# Reading a nanobody interface with Peptidase M20

The starting design is a 124-residue nanobody that sits against Peptidase M20, from unclassified candidate division NC10, mainly through its CDR2 and CDR3 loops. All structures here are predicted, and every binding outcome is inferred from them rather than measured.

Target sequence, possibly one domain of the protein: MSRESYMTLLRTADPRIAELLDQGFEFVTNAFRSGQAPRGVPARDCDQMAARLRREGWEVELAPAYDERGKALPQMASLWRRPSA

Starting binder: DVQLVESGGGLVQPGGSLRLSCAASGRTSSVGAMGWFRQAPGKEREFIGAIDTFFGATYYAVSEKGRFTISRDNSKNTLYLQMNSLRPEDTAVYYCAAVKALFGITSPANYKYWGQGTLVTVSS

This is the structural model for those sequences.
């Protein structure tokens, strides 16, 4: 599925994501919430990624995560960023 | 506005090796991944592999794993593709590309920034 189709799906699925899109945030990735990564999977901790992006000068927000079928992924968060004004 | 310039292409004999470079400039802080693609005449662009800019994790097309290695020099904003054991079917224009989001990184349609390409010819 294309990135644009995925954004349309997310906007429909989640009012927080719709709000972030309206505020000019761009999707970065989905990442595991702290302590939720399965064993043996390289963990990409959403809080660590957000902290790094904020140190690099981005505004960063977390929102619920969904798969490409619109099913919620409660062990993950979606990361969203926009340039600091 | 990210600018990408590939270099290092040329003529190489079968079984040989070649290292491609991609120099990135401009607003490189917005890049979430950089990747390599290739396009042989009459074919669609084919994903080779990518590296993310968060943790340096690499992703390879299944068919290319083991012969090609992607690396990145963060201090120079330069992406590399080391190609070993080259075959005539590896002849193609090789493209460097960049994308902001870590989503669908194997699809050329999701990449916003592209270099002009560098030709690799593998022939005896």

Numbering runs sequentially along each chain, without an antibody scheme. In CDR1, S30 rests against target W58. In CDR2, F54 and F55 cover a patch around target M49, while D52 and Y59 make polar contacts with target R44. CDR3 residues K100 to L102 follow the target strand from E26 to T29, and F103 and N110 reach the target's N-terminal region.

Each variant is made from, and compared with, the best design so far, called the reference.

## 1. K112->D

Binder K112, in CDR3, has no steady contact with the target. What does K112->D do to binding strength?

Predicted binding strength increases, and this variant becomes the reference. D112 forms a salt bridge with target R3, and binder F103 gains contact with target M1. Reversing the charge near an arginine probably explains the gain.

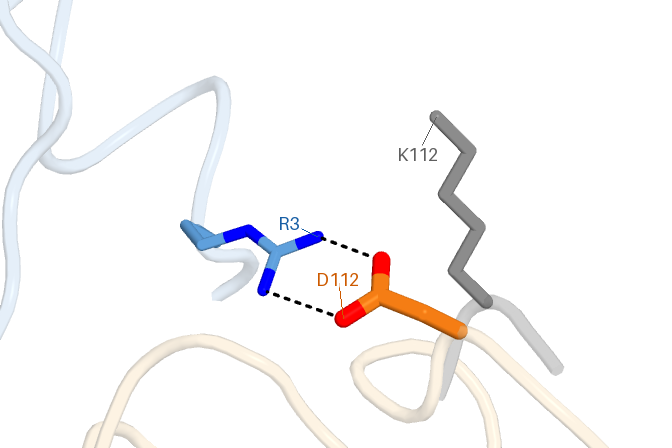
K112->D beside target R3, with the old side chain gray, the new one orange and the target residue blue. Only one of the repeated predictions is pictured each time, with dashes for its possible hydrogen bonds; a bond that most other predictions lack is treated as absent in the text.

## 2. D112->Y

Binder D112 now pairs with target R3. Does D112->Y strengthen or weaken the complex?

It greatly weakens the modelled complex, and the binder can no longer be placed reliably. Tyrosine removes the negative charge, and its bulk may also fit poorly.

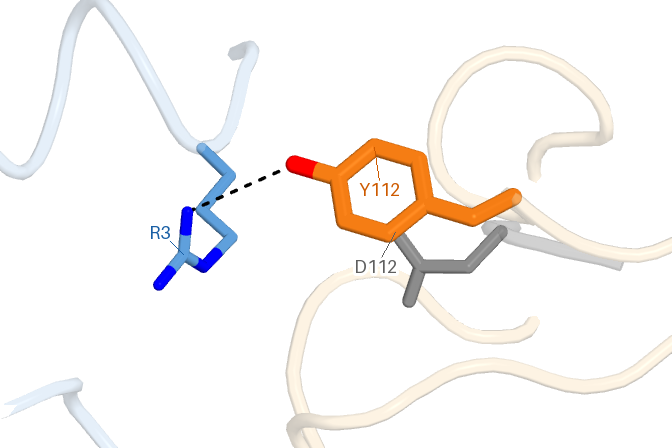
D112->Y beside target R3.

## 3. D112->S

Does binding rise after D112->S, which puts a small polar residue in place of the partner of target R3?

No, it is predicted to fall. S112 makes no lasting target contact. Since serine adds no bulk, the missing salt bridge is the likely cause.

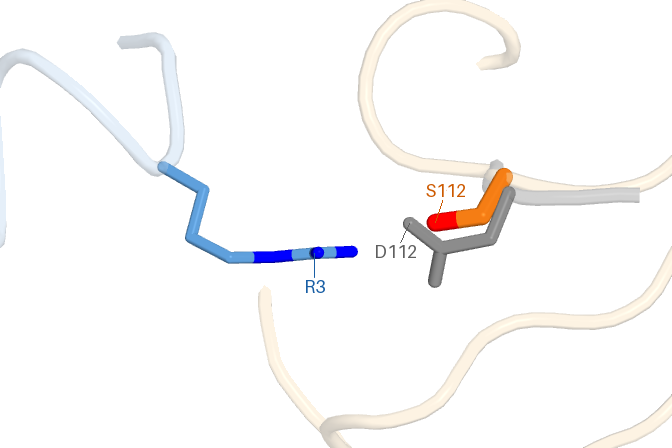
D112->S with target R3.

## 4. N110->D

Binder N110, in CDR3, hydrogen-bonds to the backbone of target R3. Does N110->D make a better or a worse binder?

The prediction is a far worse binder, with no dependable binding pose. Asparagine's amide can donate a hydrogen bond and aspartate's carboxylate cannot, which may matter against the target backbone.

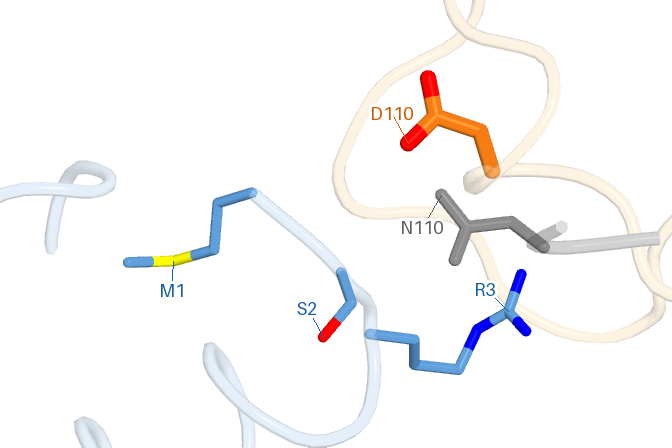
N110->D near target M1, S2 and R3.

## 5. T53->S

Binder T53, in CDR2, hydrogen-bonds through its backbone to target R52. Will T53->S let the binder engage more strongly?

No, it is expected to engage about as strongly, so T53 stays. Serine keeps the backbone bond, suggesting that threonine's methyl group adds little.

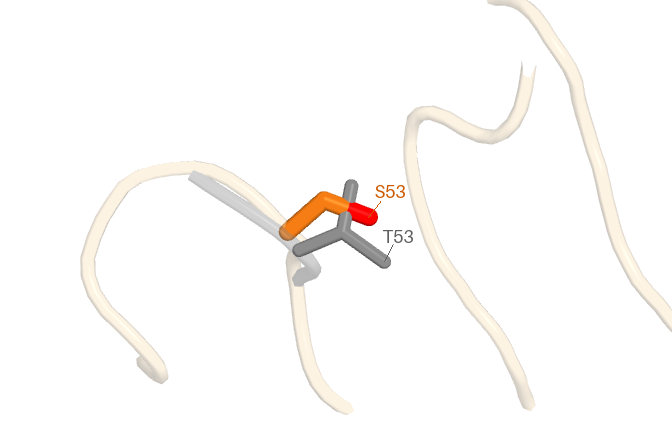
T53->S, with no target residue near enough to draw.

## 6. V99->D

Binder V99, in CDR3, only grazes target R3. How does V99->D affect binding strength?

Computed binding strength is essentially unaffected, and V99 stays. D99 does form a salt bridge with R3, but with D112 already serving that arginine, a second acid may be redundant.

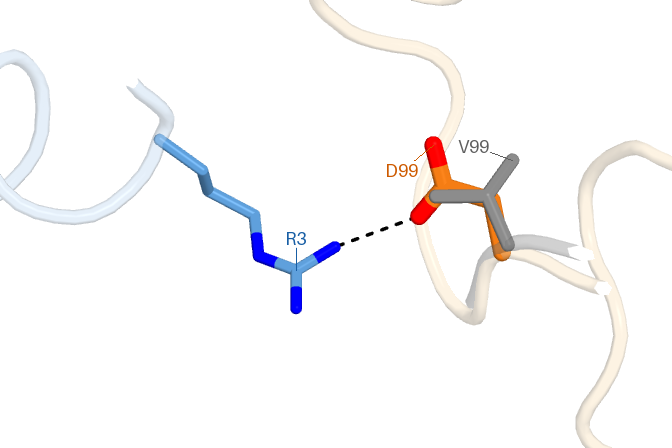
V99->D beside target R3.

## 7. T53->Y

Does T53->Y, which adds a ring where the binder's backbone bonds to target R52, strengthen or weaken the complex?

It does neither in the prediction and is not kept. Y53 makes the same backbone bond, which seems indifferent to side-chain size.

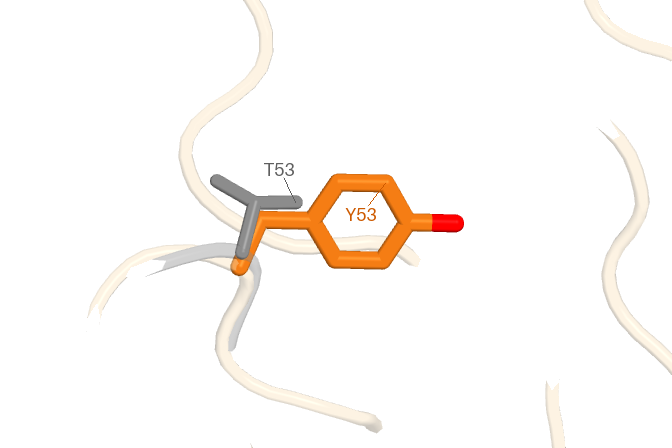
T53->Y, with no target residue close enough to show.

## 8. L102->G

Binder L102 shares a backbone-to-backbone hydrogen bond with target V28 and leans against T29. Does binding rise after L102->G?

No, predicted binding falls sharply, and no reliable pose emerges. Glycine removes the packing side chain and may leave CDR3 too flexible to pair with the target strand.

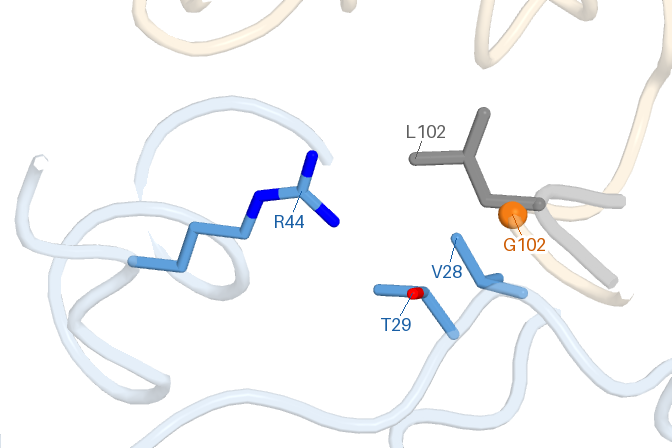
L102->G near target V28, T29 and R44.

## 9. Y59->A

Binder Y59, in CDR2, hydrogen-bonds to target R44. Is the binder better or worse with Y59->A?

Neither; predicted binding stays comparable, and the reference keeps Y59. Alanine has no steady target contact, so the lost bond appears to contribute little.

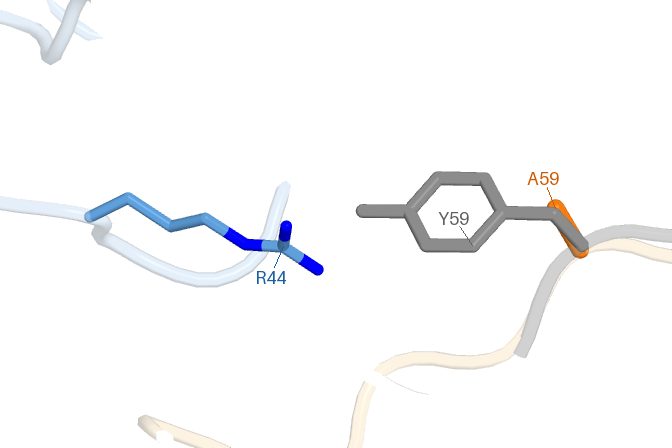
Y59->A beside target R44.

## 10. Y59->M

Y59->M replaces the same partner of target R44 with a flexible, nonpolar side chain. Will the binder engage more strongly?

No, about as strongly in the model, and the edit is not kept. Methionine finds no lasting contact, which again suggests that the hydrogen bond is dispensable.

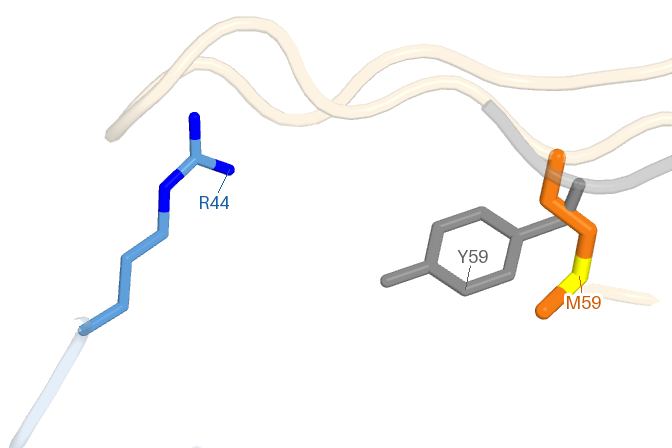
Y59->M with target R44.

## 11. L102->D

Binder L102 lies along target V28 and T29. What impact does L102->D have on binding strength?

Predicted binding strength decreases greatly. D102 keeps the backbone pairing with V28, adds a backbone bond to T29 and forms a salt bridge with target R44, while binder F103 loses target M1. The polar gains probably cannot repay the lost nonpolar packing and the cost of partly burying a charge.

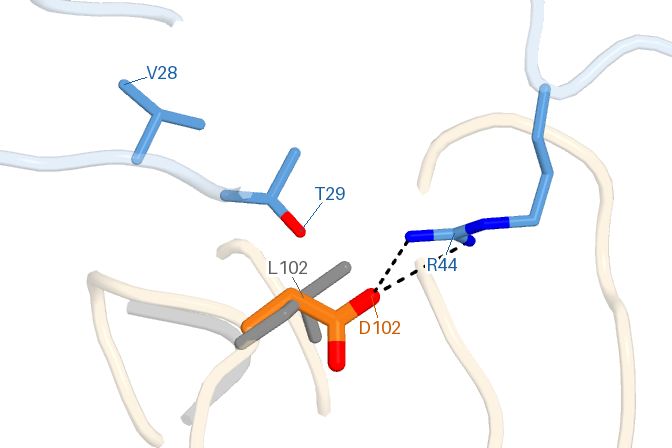
L102->D near target V28, T29 and R44.

## 12. K100->R

Binder K100 forms a salt bridge with target E26 and bonds through its backbone to target R81. Does K100->R strengthen or weaken the complex?

It strengthens the predicted complex, and R100 joins D112 in the reference. The contacts are unchanged, so they do not explain the gain. Arginine's broad guanidinium group may simply meet E26 at a better angle.

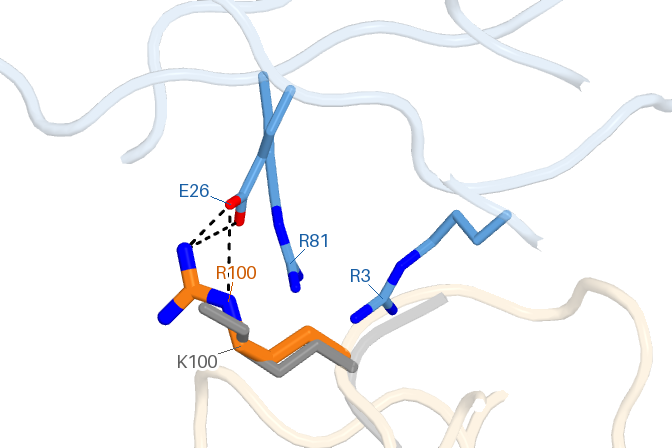
K100->R among target R3, E26 and R81.

## 13. F54->Q

Binder F54 nestles against target V28, M49 and L53, with a backbone bond to R52. Does binding rise after F54->Q?

No, computed binding falls steeply. Q54 touches M49 and R52 and hydrogen-bonds to R52, but leaves V28 and L53. The backbone bonds from binder T53 to target R52 and from binder R100 to target R81 also disappear. The ring likely anchors this hydrophobic patch and steadies the wider interface.

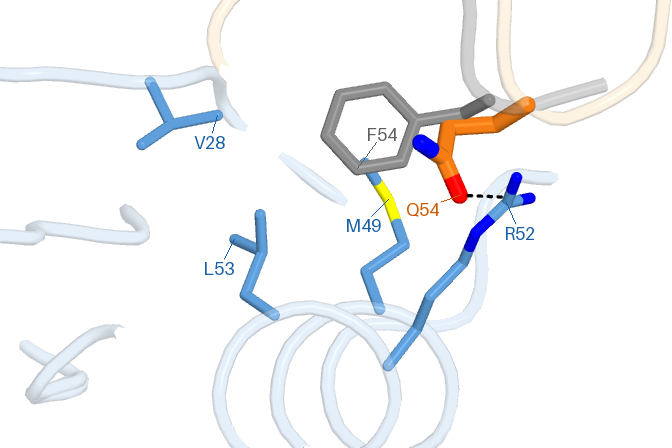
F54->Q among target V28, M49, R52 and L53.

## 14. G32->V

Binder G32, in CDR1, makes no consistent target contact. Does G32->V give a better or a worse binder?

It gives a far better binder in the prediction, and V32 enters the reference. Valine only brushes target V28 and R81, while binder A101 gains contact with target R3. These light contacts hardly explain so large a gain; valine may fill a gap or stiffen the loops.

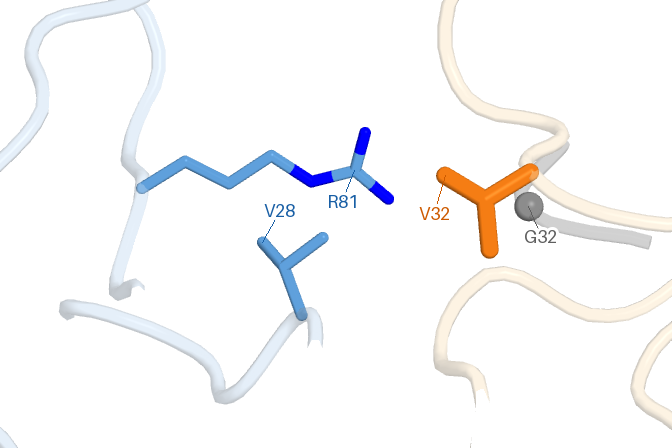
G32->V near target V28 and R81.

## 15. N110->D

With R100 and V32 in place, binder N110 still bonds to the backbone of target R3. Will N110->D let this reference engage more strongly?

No, it is predicted to engage less strongly, though the drop is smaller than in variant 4. D110 barely reaches R3, and binder L102 gains a backbone bond to target T29. Losing the amide's hydrogen bond is again the likely cost.

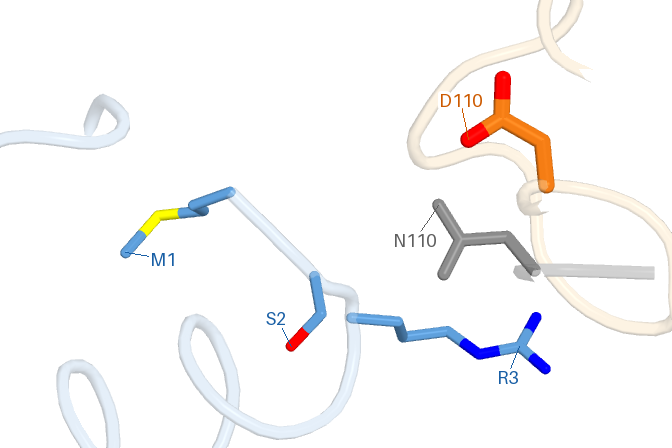
N110->D with target M1, S2 and R3.

## 16. F103->S

Binder F103 sits against target M1, S2, R3, Y6 and E68. How does F103->S change binding strength?

Modelled binding strength decreases. S103 makes only glancing contact with target Y6, F27 and E68, and is probably too small to cover the surface that the ring occupies.

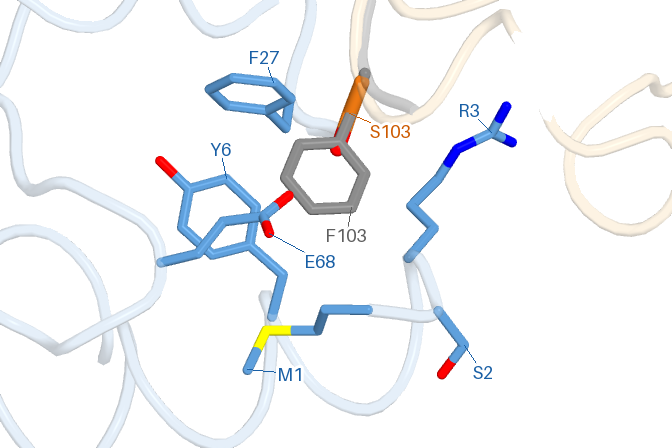
F103->S among target M1, S2, R3, Y6, F27 and E68.

## 17. L102->W

Binder L102 still pairs with target V28 and rests on T29. Does L102->W strengthen or weaken the complex?

It is predicted to do neither, so L102 stays. W102 keeps both contacts and also reaches target R44, while binder F54 loses contact with V28. Set beside glycine and aspartate, this suggests that the position needs hydrophobic bulk but accepts different shapes.

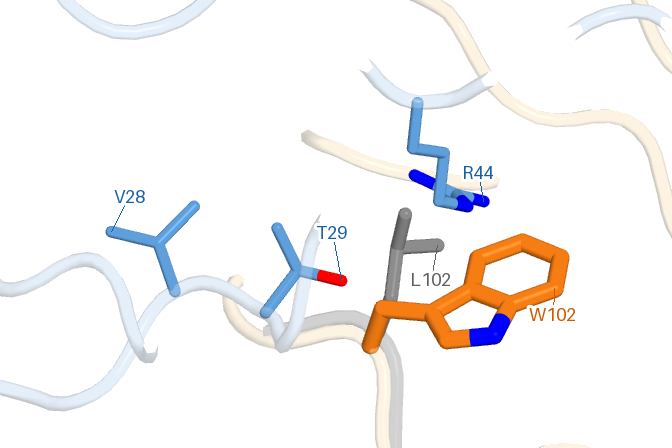
L102->W near target V28, T29 and R44.

## 18. Y59->R

Binder Y59 retains its hydrogen bond to target R44. Does binding rise after Y59->R?

No, predicted binding stays flat, and the reference is unchanged. R59 holds no steady target contact and may turn toward solvent, avoiding the like charge of R44.

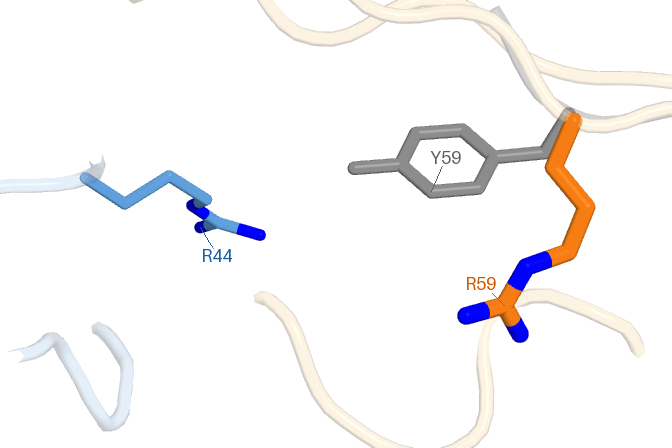
Y59->R beside target R44.

## What the target wants

The best design overall is variant 14, carrying G32->V + K100->R + K112->D. Its predicted binding is far better than the start's, and its interface is modelled with confidence.

Final binder: DVQLVESGGGLVQPGGSLRLSCAASGRTSSVVAMGWFRQAPGKEREFIGAIDTFFGATYYAVSEKGRFTISRDNSKNTLYLQMNSLRPEDTAVYYCAAVRALFGITSPANYDYWGQGTLVTVSS

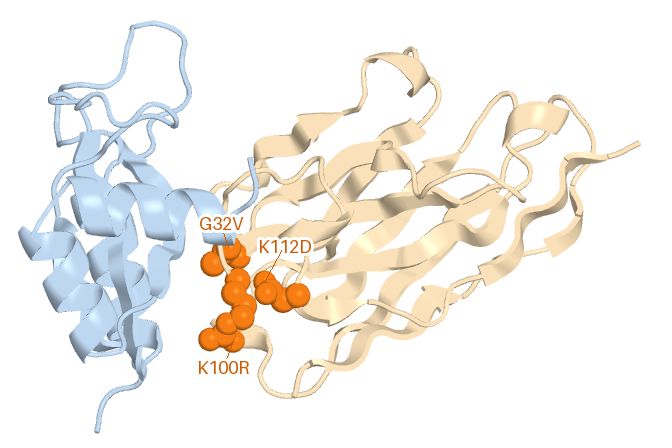
The final complex, with the target pale blue, the binder pale orange and the side chains that differ from the start as orange spheres.

The predictions favor three hydrophobic anchors on the binder: F54 on target V28, M49 and L53; leucine or tryptophan at 102 along the target strand; and F103 against the target's N-terminal region. Around these, they favor aspartate at 112 for target R3, arginine over lysine at 100 for target E26, asparagine at 110 for the backbone of R3, and valine over glycine at 32. Binder positions 53 and 59 tolerate every replacement tried.

The predictions argue against swapping the anchors for small or polar residues, removing the acid at 112, or placing one at 110. A new salt bridge alone is no guarantee: aspartate adds nothing evident at 99, and at 102 it costs a great deal of predicted binding.